Sequence changes in an 80-residue minibinder against a lycopene cyclase domain-containing protein

The target is a lycopene cyclase domain-containing protein from Cytophagales, and the sequence used may be only one domain of it.

Target sequence: MQRAQLKEFYGYGLILAVLTTVQVYSVYLATTTDLSLSWKHYVGFGATALAGILWAFRKPQYLFYALGLTLVLGYENLIGFTPTLDFTATRYYFNNMAFPVSYQDFSMYMLLIWAYVAHERLRTMVQSLFLKTR

Starting binder sequence: SELSDEDKASLTLLFLTIGIPVAHGAKSAEEAIEKAKKAFDKLVEPIEPKSEEEKKRKKEIKDAFKEIAEFFFRRRYPNQ

Backbone model:
Amino acid sequence: MQRAQLKEFYGYGLILAVLTTVQVYSVYLATTTDLSLSWKHYVGFGATALAGILWAFRKPQYLFYALGLTLVLGYENLIGFTPTLDFTATRYYFNNMAFPVSYQDFSMYMLLIWAYVAHERLRTMVQSLFLKTR
Amino acid sequence: SELSDEDKASLTLLFLTIGIPVAHGAKSAEEAIEKAKKAFDKLVEPIEPKSEEEKKRKKEIKDAFKEIAEFFFRRRYPNQ
Repeated sequence: MQRAQLKEFYGYGLILAVLTTVQVYSVYLATTTDLSLSWKHYVGFGATALAGILWAFRKPQYLFYALGLTLVLGYENLIGFTPTLDFTATRYYFNNMAFPVSYQDFSMYMLLIWAYVAHERLRTMVQSLFLKTR
Repeated sequence: SELSDEDKASLTLLFLTIGIPVAHGAKSAEEAIEKAKKAFDKLVEPIEPKSEEEKKRKKEIKDAFKEIAEFFFRRRYPNQ
């Protein structure tokens, strides 16, 4: 495994460690306080477990997609990691009515970290699109 | 010149993973689209076309990314 690929792989390991730590904290609070885990938290456990399996089997090419999509779904408020689901409302207008658009700030920050970790693979993907005819 | 299904899937992934987060906090569809487009333009900027075919393909890819961003963000910011 090349040095750049090794850095990427261990970067995914760091992302998984953070996700797992936050999820364990969510379970801890759910067992010691009145906090209840939502169905989104349980989906998150499954998604993180799948990504962890891919990490354990040294599959960075699949882990790239698995983590990216997991975090996008977290940003879209379909997966939960944190004890309380963070919602950032962006107001927009429809026929003089304002209603919010919700998403998770934690997942957004983790997705930015994923992009930094995977930047060489992202660059290669873009180059493949652009230079396909070479 | 037609973008393949693989090309479209790659562009959609790039939009979901990069375009959506960089538009965080945008107050309108136009602002969100512009933020996503600027981020993608910076990502492809280092790739210098060496033929007219490559120039055309670069334009097609950038236009397709913008179309994906327009489709997504105009649905999240209605009447914009």

Every structure and every outcome below was computed; none of it was measured in an assay.

1. The first variant combined three changes on the binder's third helix: Glu53→His, Arg57→Lys and Lys58→Asp. In the starting design, which was the first baseline, Glu53 rested against the target's Thr133. Arg57 used its side chain to hydrogen-bond the backbone of target Leu129 and also lay along target Lys132, despite the like charge. Lys58 lay against target Phe130. Following these changes, the complex with the target was predicted to be about equally stable, so the baseline did not change. His53 had no lasting contact, and Lys57 gave up the hydrogen bond and leaned on Thr133. Asp58 kept Phe130 and added a salt bridge to target Arg134, while binder Glu6 formed another with Lys132 and binder Phe40 reached Phe130. The new charge pairs may have offset the lost hydrogen bond.

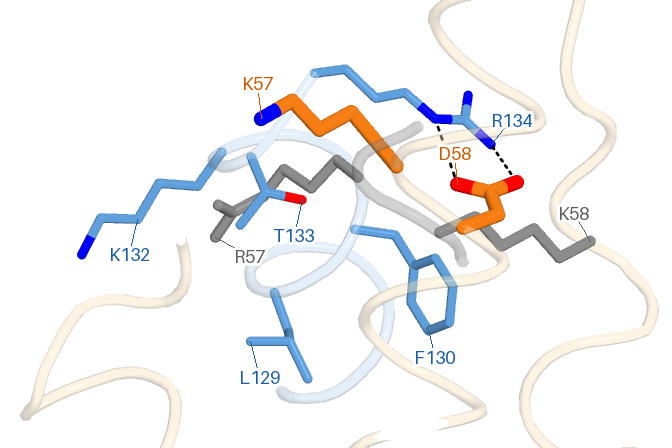
Close-up of Arg57→Lys and Lys58→Asp, with the old side chains in gray, the new ones in orange and target residues Leu129, Phe130, Lys132, Thr133 and Arg134 in blue. Throughout, dashed lines are the polar contacts of just the one model drawn; the discussion ignores those that don't recur across predictions.

2. This variant paired His24→Leu, in the loop after helix 1, with Ile47→Tyr, in the loop after helix 2. His24 had been in contact with the target's Tyr103 and Met108. Ile47 had sat among target Val126, Gln127, Phe130 and Leu131, a largely greasy patch. In this variant, the bond with the target was predicted to be far weaker than in the baseline, and neither change was kept. The model could not place the altered binder reliably, so there are no new contacts to read. Tyrosine is bulkier and more polar than isoleucine, which may have suited that patch poorly, but the two changes were not tested apart.

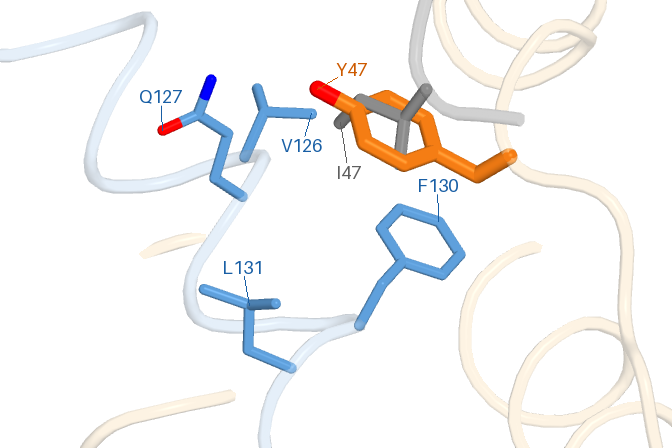
Close-up of Ile47→Tyr, with target residues Val126, Gln127, Phe130 and Leu131.

3. Next came Leu16→Tyr on helix 1, Glu48→Met in the loop after helix 2, and Phe72→Tyr on helix 3. Leu16 had packed against target Val72. Glu48 had made a hydrogen bond to target Arg134 through its own backbone, and Phe72 had only brushed target Glu76. Once the three changes were introduced, the interaction between binder and target was predicted to weaken, and the baseline stood. Tyr16 did gain ground locally, touching Val72, Tyr75 and Glu76 and hydrogen-bonding Glu76. Met48 made no steady contact, and Tyr72 only grazed Tyr75 and Glu76. The binder also shifted: Leu13 picked up target Trp114, but Thr17 lost Gly68, Ile18 lost Leu122 and Pro21 lost Leu111. The larger side chain at position 16 may have pushed helix 1 out of place, costing more than it gained.

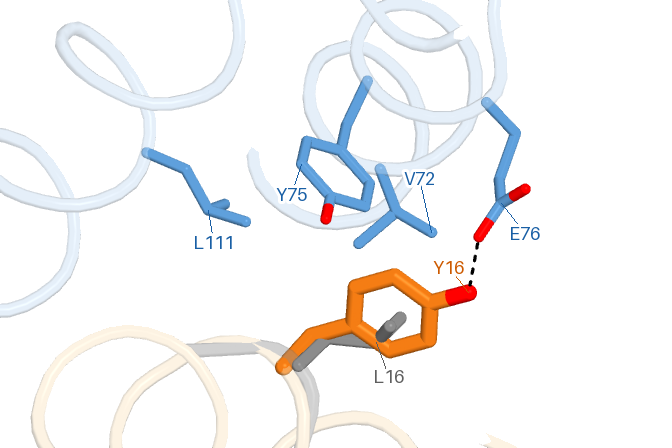
Close-up of Leu16→Tyr, with the old binder laid onto the new pose and target residues Val72, Tyr75, Glu76 and Leu111.

4. Here Glu53→Asp on helix 3 was joined by Tyr77→His near the binder's C-terminus. Glu53 had rested on target Thr133, and Tyr77 had stacked up against target Tyr92. Binding after the pair of changes was predicted to be weaker, so neither was carried forward. Asp53 and His77 both ended without a steady partner on the target, and Thr17 lost its contact with Gly68. Asp is shorter than Glu, and His offers less nonpolar surface than Tyr, which fits the lost contacts, though the share owed to each change is unknown.

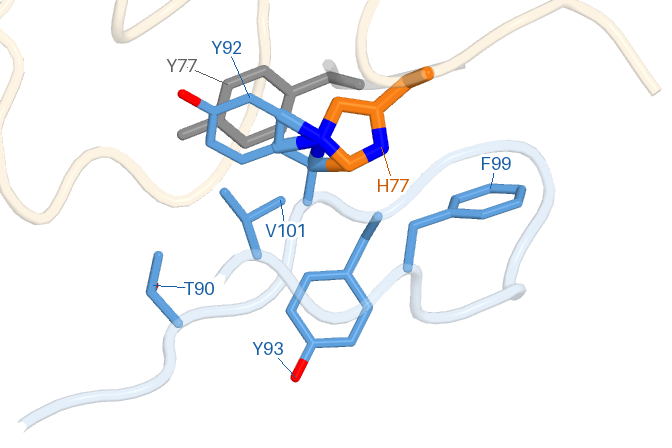
Close-up of Tyr77→His, with target residues Thr90, Tyr92, Tyr93, Phe99 and Val101.

5. This variant carried a single change, Leu13→Phe, in the middle of helix 1. Leu13 had sat against two target residues, Tyr65 and Met125. The Leu13→Phe mutant was predicted to bind the target far more avidly than the baseline, and it became the new baseline. Phe13 kept both old partners and added Phe64, Leu69 and Trp114. Thr17 gained Val72, while Ile18 lost Leu122. Because nothing else was altered, the gain can be assigned to this position. The likely reason is that a larger aromatic ring fills more of a pocket lined by aromatic and nonpolar side chains.

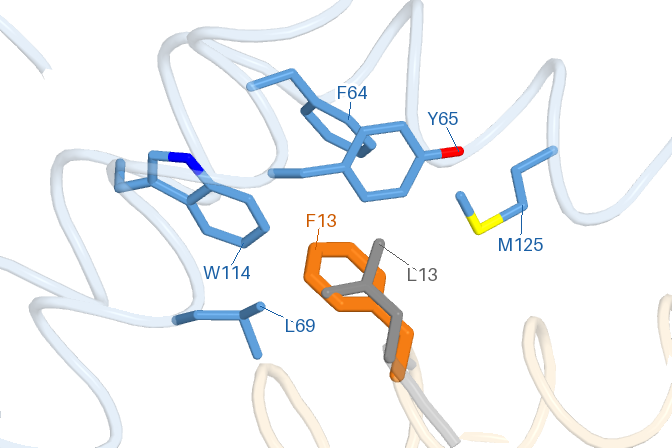
Close-up of Leu13→Phe, with target residues Phe64, Tyr65, Leu69, Trp114 and Met125.

6. Three changes were added to the Phe13 baseline: Ile20→Val on helix 1, Lys58→Ala on helix 3 and Gln80→Asn at the C-terminus. Ile20 had packed on target Tyr75 and Lys58 on target Phe130, while Gln80 had no steady contact. Following these changes, the complex with the target was predicted to be more stable, and all three joined the baseline. Val20 still met Tyr75, Ala58 still met Phe130, and Asn80 remained free. Elsewhere, Phe40 gained Phe130, and Ile47 and Glu54 both gained Leu131, whereas Ser10 let go of Met125 and Leu129. The added nonpolar contacts around Phe130 and Leu131 may explain the improvement, but no one change can be credited.

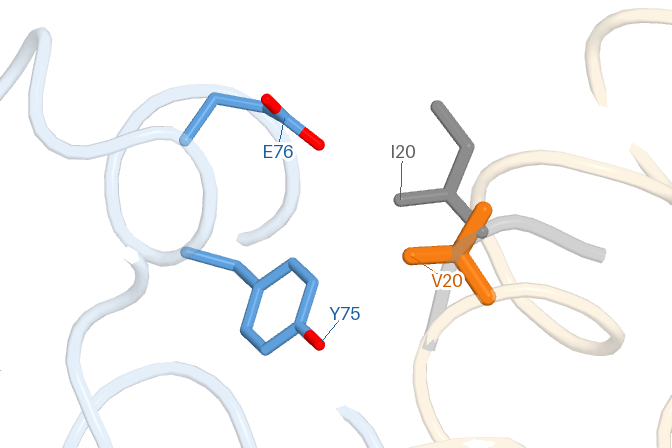
Close-up of Ile20→Val, with target residues Tyr75 and Glu76.

7. Two helix 3 positions changed together: Phe72→Lys and Arg76→Lys. Phe72 had merely brushed target Glu76. Arg76 had done much more, with a salt bridge to Glu76, a hydrogen bond from its own backbone to target Thr90, and packing against target Tyr103. In this variant, the bond with the target was predicted to be stronger than in the baseline, and both lysines were kept. Lys72 took over the salt bridge to Glu76, while Lys76 was left just grazing Tyr75. The acidic residue on the target therefore kept a positive partner, now from position 72. Why this arrangement should beat the old one is not clear from the contacts, which are fewer at position 76.

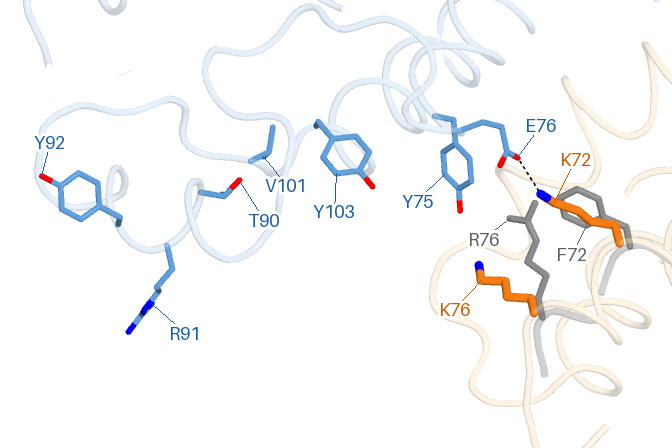
Close-up of Arg76→Lys and Phe72→Lys, with target residues Tyr75, Glu76, Thr90, Arg91, Tyr92, Val101 and Tyr103.

8. The next pair was Ile47→Val in the loop after helix 2 and Glu54→Asp on helix 3. Ile47 touched target Val126, Gln127, Phe130 and Leu131. Glu54 lay against Leu131 and Arg134 and formed a salt bridge with Arg134. Once both changes were introduced, the interaction with the target was predicted to weaken, and the baseline was retained. Val47 held on to Gln127 and Phe130 only, and Asp54 lost Arg134, just skimming Phe130 and Leu131. Ser10 regained Leu129 and Pro46 reached target Arg123. Both new side chains are shorter than the old ones, which probably explains the reduced reach.

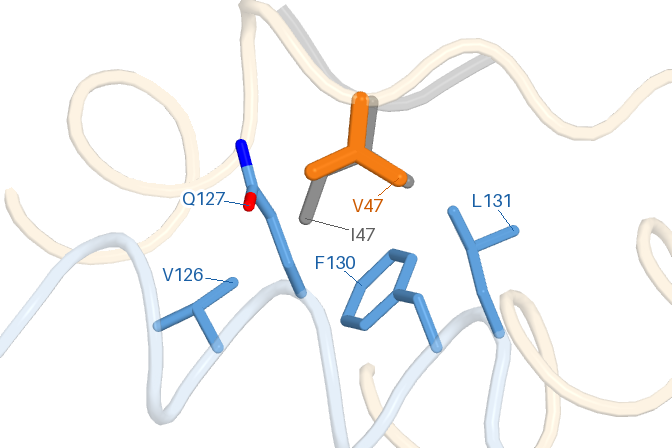
Close-up of Ile47→Val, with target residues Val126, Gln127, Phe130 and Leu131.

9. This variant held Asp7→Tyr and Phe13→Arg on helix 1, plus Glu54→Ser on helix 3. Asp7 packed on target Leu129 and formed a salt bridge with Lys132. Phe13 was nestled among target Phe64, Tyr65, Trp114 and Met125, and Glu54 was paired with Arg134. Binding after these changes was predicted to be far weaker, and none was adopted. The model gave no trustworthy placement, so contacts cannot be compared. A charged arginine is a poor match for the nonpolar surroundings of position 13, and two acidic partners for basic target residues vanished as well; any of these could have contributed.

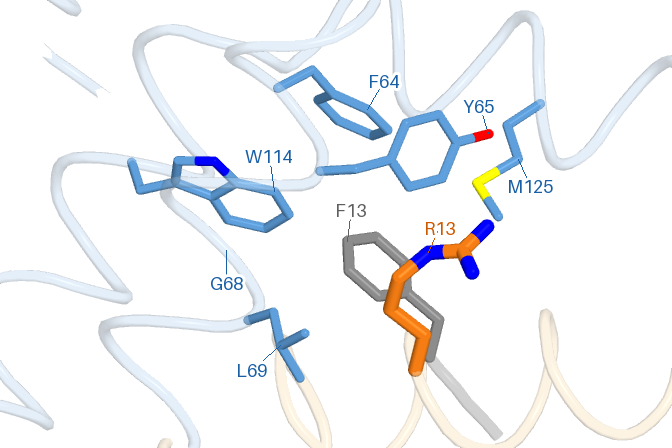
Close-up of Phe13→Arg, with the variant laid onto the earlier design's pose and target residues Phe64, Tyr65, Gly68, Leu69, Trp114 and Met125.

10. Ser4→Gln, near the N-terminus, was combined with Leu14→Val on helix 1. Ser4 made only a glancing contact with target Lys132, while Leu14 packed on target Met125 and Val126. The double mutant was predicted to bind the target less avidly than the baseline, which stayed in place. Gln4 merely grazed Arg134, and Val14 kept Val126 but lost Met125. Phe40 gained Val126, Pro46 gained Arg123, and Leu43 traded its packing on Val126 for a backbone hydrogen bond to Arg123. Ile47 lost Leu131, and the salt bridge between Glu54 and Arg134 disappeared. The smaller side chain at position 14 plausibly left part of the nonpolar surface uncovered.

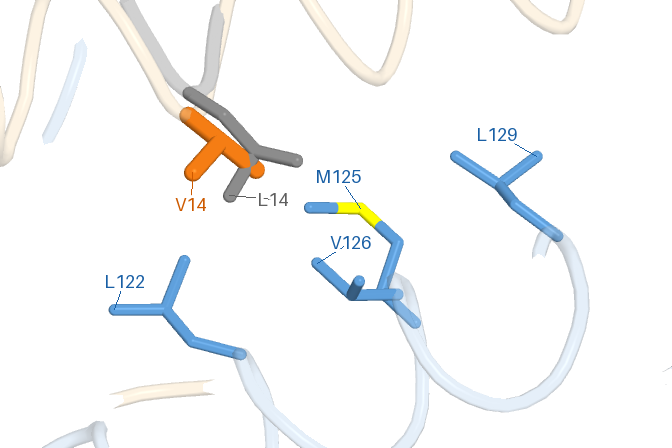
Close-up of Leu14→Val, with target residues Leu122, Met125, Val126 and Leu129.

11. Three changes were made at once: Ser10→Ala on helix 1, Val44→Ala on helix 2 and Glu54→Asp on helix 3. Ser10 just skimmed target Met125, Val44 packed on Val126 and Phe130, and Glu54 held Leu131 and Arg134, the latter through a salt bridge. Following these changes, the complex with the target was predicted to be about equally stable, so the baseline was left alone. Ala10 settled on Met125 and Leu129, Ala44 kept only Phe130, and Asp54 kept Leu131 without the salt bridge. Phe40 gained Val126, Pro46 gained Arg123, and the backbone of Leu43 hydrogen-bonded Arg123. These gains may have balanced the losses.

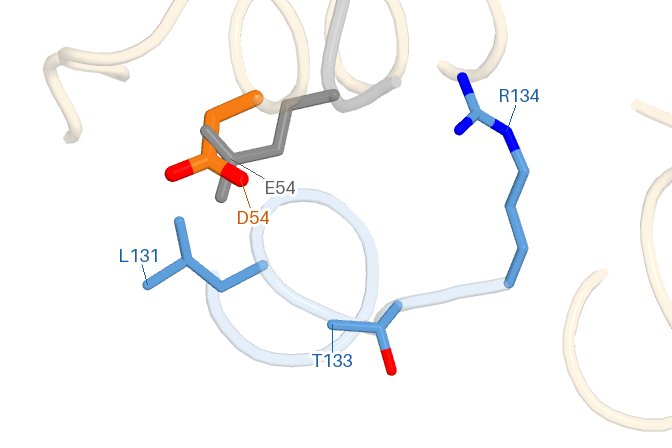
Close-up of Glu54→Asp, with target residues Leu131, Thr133 and Arg134.

12. A lone change followed, Pro49→Phe, in the loop leading to helix 3. Pro49 had no steady contact with the target. In the Pro49→Phe variant, the bond with the target was predicted to be about as strong as in the baseline, and the proline stayed. Phe49 did find partners, target Phe130 and Leu131. Against that, Val44 lost Val126, and Lys50 came close to Arg134, which carries the same charge. The new nonpolar contact was probably cancelled by those two costs.

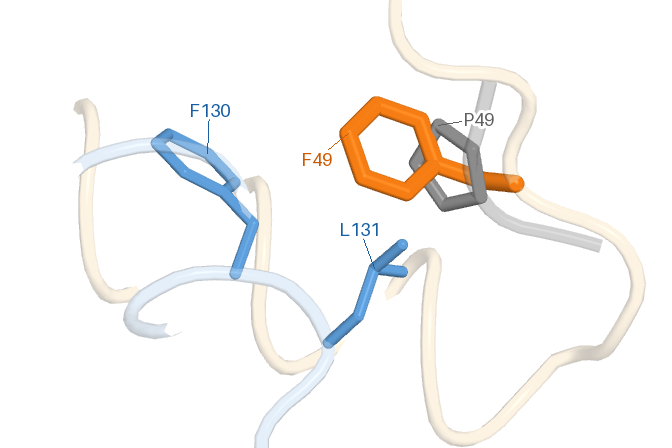
Close-up of Pro49→Phe, with target residues Phe130 and Leu131.

13. Lys72→Gln, on helix 3, was also tested alone. Lys72 formed the salt bridge with target Glu76. Once Lys72→Gln was introduced, the interaction between binder and target was predicted to weaken greatly, and the lysine was kept. Gln72 had no steady contact at all. Glutamine is polar but uncharged, so the likeliest explanation is that Glu76 lost its positive partner; Lys76 had not been filling that role.

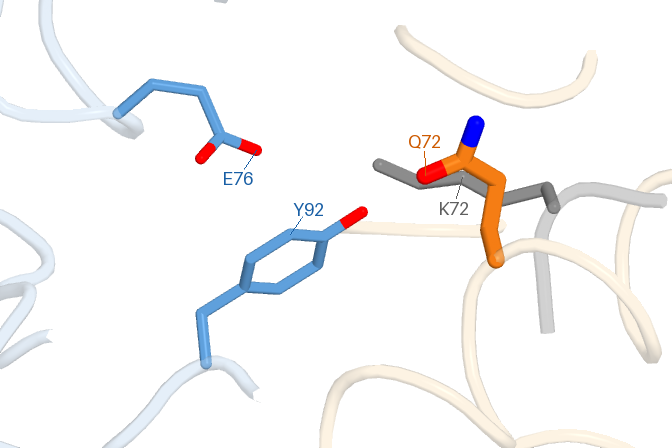
Close-up of Lys72→Gln, with target residues Glu76 and Tyr92.

14. Leu14→Gly on helix 1 was paired with Glu54→Asp on helix 3. Leu14 packed on target Met125 and Val126, and Glu54 on Leu131 and Arg134, with its salt bridge to the arginine. Binding after both changes was predicted to be far weaker, and the baseline held. Gly14 scarcely met Met125, and Asp54 only grazed Thr133. Phe40 gained Val126, but Val44 lost it, and Ile47 lost both Val126 and Leu131. Glycine has no side chain to cover a nonpolar surface, which is probably a large part of the drop, although Asp54 was present too.

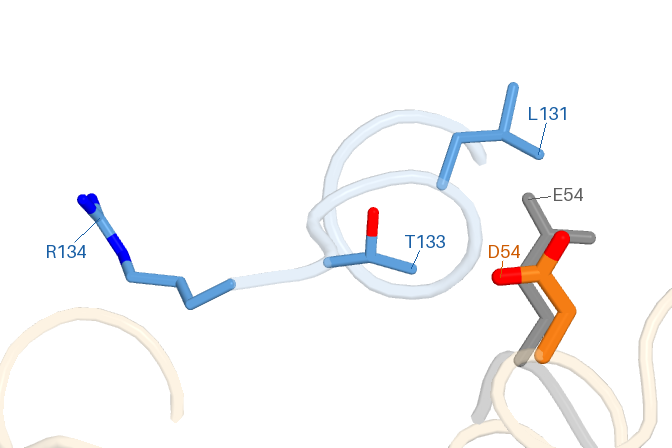
Close-up of Glu54→Asp, with target residues Leu131, Thr133 and Arg134.

15. This variant joined Val44→Met on helix 2 with Lys50→Asn in the loop before helix 3. Val44 packed on target Val126 and Phe130, and Lys50 lightly touched Arg134. The double mutant was predicted to bind the target less avidly than the baseline, so neither change was taken up. Met44 kept Phe130 but lost Val126, and Asn50 had no steady partner. Ser10 gained Leu129, while Phe40 lost Phe130. The longer methionine may fit less well in this spot, since contacts with both Val126 and Phe130 were reduced.

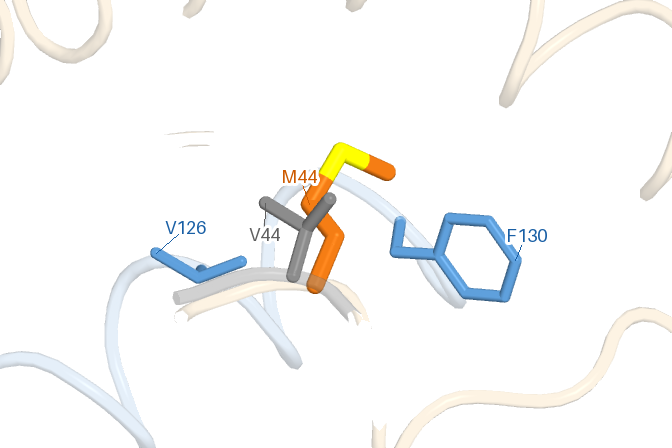
Close-up of Val44→Met, with target residues Val126 and Phe130.

16. Three changes fell near the N-terminus: Ser4→Arg, Asp7→Gly and Ser10→Ala. Ser4 lightly touched target Lys132, Asp7 packed on Leu129 and was salt-bridged to Lys132, and Ser10 skimmed Met125. Following these changes, the complex with the target was predicted to be less stable, and the baseline was unchanged. Arg4 lay against Arg134, a residue of like charge. Gly7 barely met Leu129, and Ala10 packed on Met125 and Leu129. Arg57 moved away from Lys132 and onto Phe130, while Phe40 lost Phe130 and Ile47 lost Leu131. Replacing an acidic residue with glycine and adding a positive charge beside a basic stretch of the target is a plausible cause.

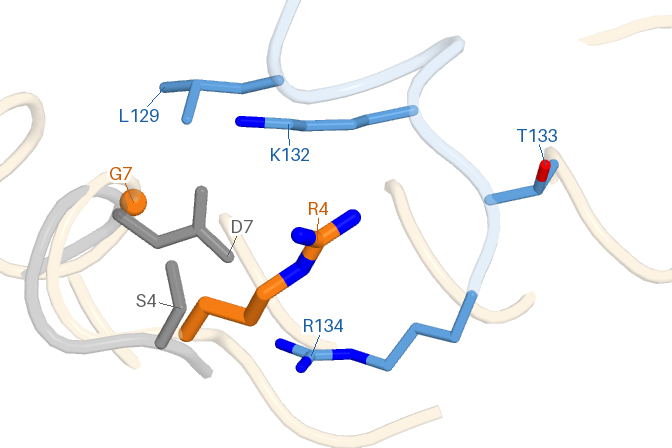
Close-up of Ser4→Arg and Asp7→Gly, with target residues Leu129, Lys132, Thr133 and Arg134.

17. Helix 1 then took three changes: Ser10→Ile, Phe13→Leu and Leu16→Asp. Ser10 skimmed target Met125, Phe13 packed among Phe64, Tyr65, Trp114 and Met125, and Leu16 sat on Val72. In this variant, the bond with the target was predicted to be far weaker than in the baseline, and nothing was carried forward. Ile10 packed on Met125, Leu13 was reduced to Tyr65 and Met125, and Asp16 still lay against Val72. Leu14 lost Met125, Thr17 lost Gly68, and the salt bridge from Lys72 to Glu76 broke. A smaller side chain at 13 and a charge facing valine at 16 both look unfavorable, but their shares cannot be separated.

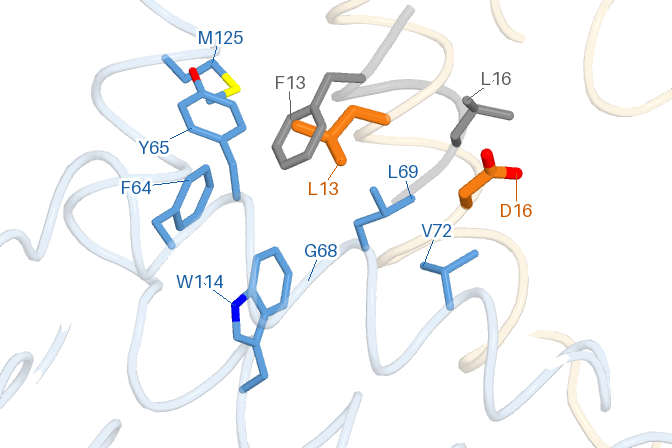
Close-up of Phe13→Leu and Leu16→Asp, with target residues Phe64, Tyr65, Gly68, Leu69, Val72, Trp114 and Met125.

18. Val22→Leu, near the end of helix 1, was tested by itself. Val22 had only brushed target Leu112. Once Val22→Leu was introduced, the interaction between binder and target was predicted to persist essentially unaltered, and the valine remained. Leu22 packed properly on Leu112, and Glu53 picked up Thr133. The extra nonpolar contact is modest, perhaps too modest to matter.

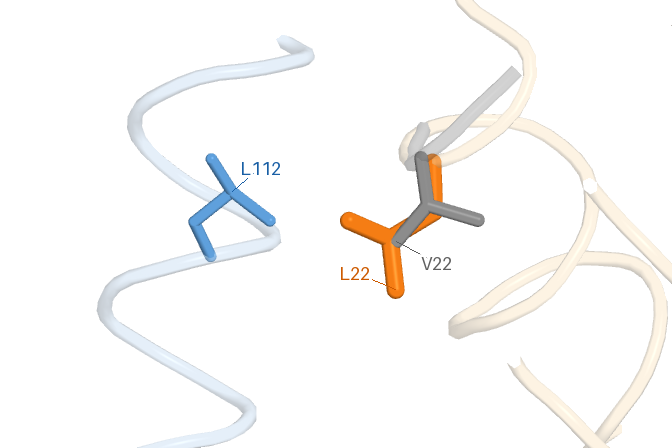
Close-up of Val22→Leu, with target residue Leu112.

The overall best was therefore the baseline set at the seventh variant: the starting design with Leu13→Phe, Ile20→Val, Lys58→Ala, Phe72→Lys, Arg76→Lys and Gln80→Asn. It was predicted to bind far more strongly than the start.

Final binder sequence: SELSDEDKASLTFLFLTIGVPVAHGAKSAEEAIEKAKKAFDKLVEPIEPKSEEEKKRAKEIKDAFKEIAEFKFRRKYPNN

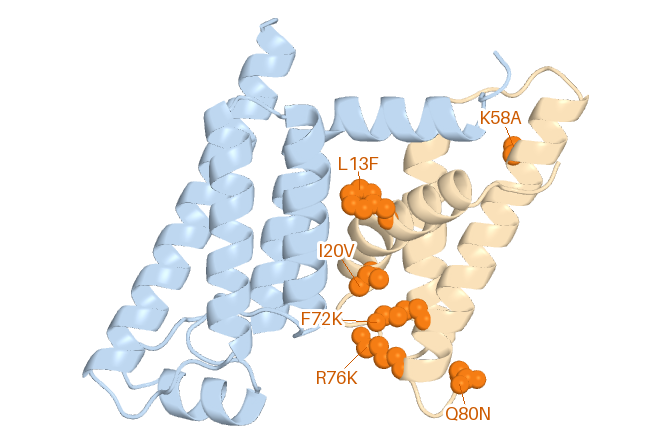
The whole final complex, with the target in pale blue, the binder in pale orange and the side chains that differ from the start as orange spheres.

What this target wants from a binder, as far as the predictions go, is a nonpolar helix 1 with well-placed charges around it. Position 13 favors a large aromatic side chain: Phe beat Leu in a clean comparison, and Arg appeared only in a variant that fared far worse. Position 14 favors Leu, with Val and Gly both appearing in weaker variants, and position 16 favors Leu over Tyr or Asp, though those changes always came with others. Ile47 looks best left alone for the same reason, and with the same doubt.

Among the charges, a positive residue facing target Glu76 matters most clearly. Lys72 supplies it in the final design, and its loss to Gln alone was costly. Asp7 and Glu54 answer the target's basic Lys132 and Arg134. Asp7 is worth keeping, although it was never tested alone; Glu54→Asp was tolerated once and appeared in two weaker variants. Position 58 accepted Lys, Asp or Ala against Phe130, and position 44 seems to prefer a small nonpolar residue, Val or perhaps Ala, over Met.

The predictions advise against putting charge into the nonpolar surface under helix 1, shrinking the side chains that cover it, or stripping the partners from Glu76 and Lys132. They also suggest that extra contacts at the edge, as with Phe49 and Leu22, need not bring stronger predicted binding.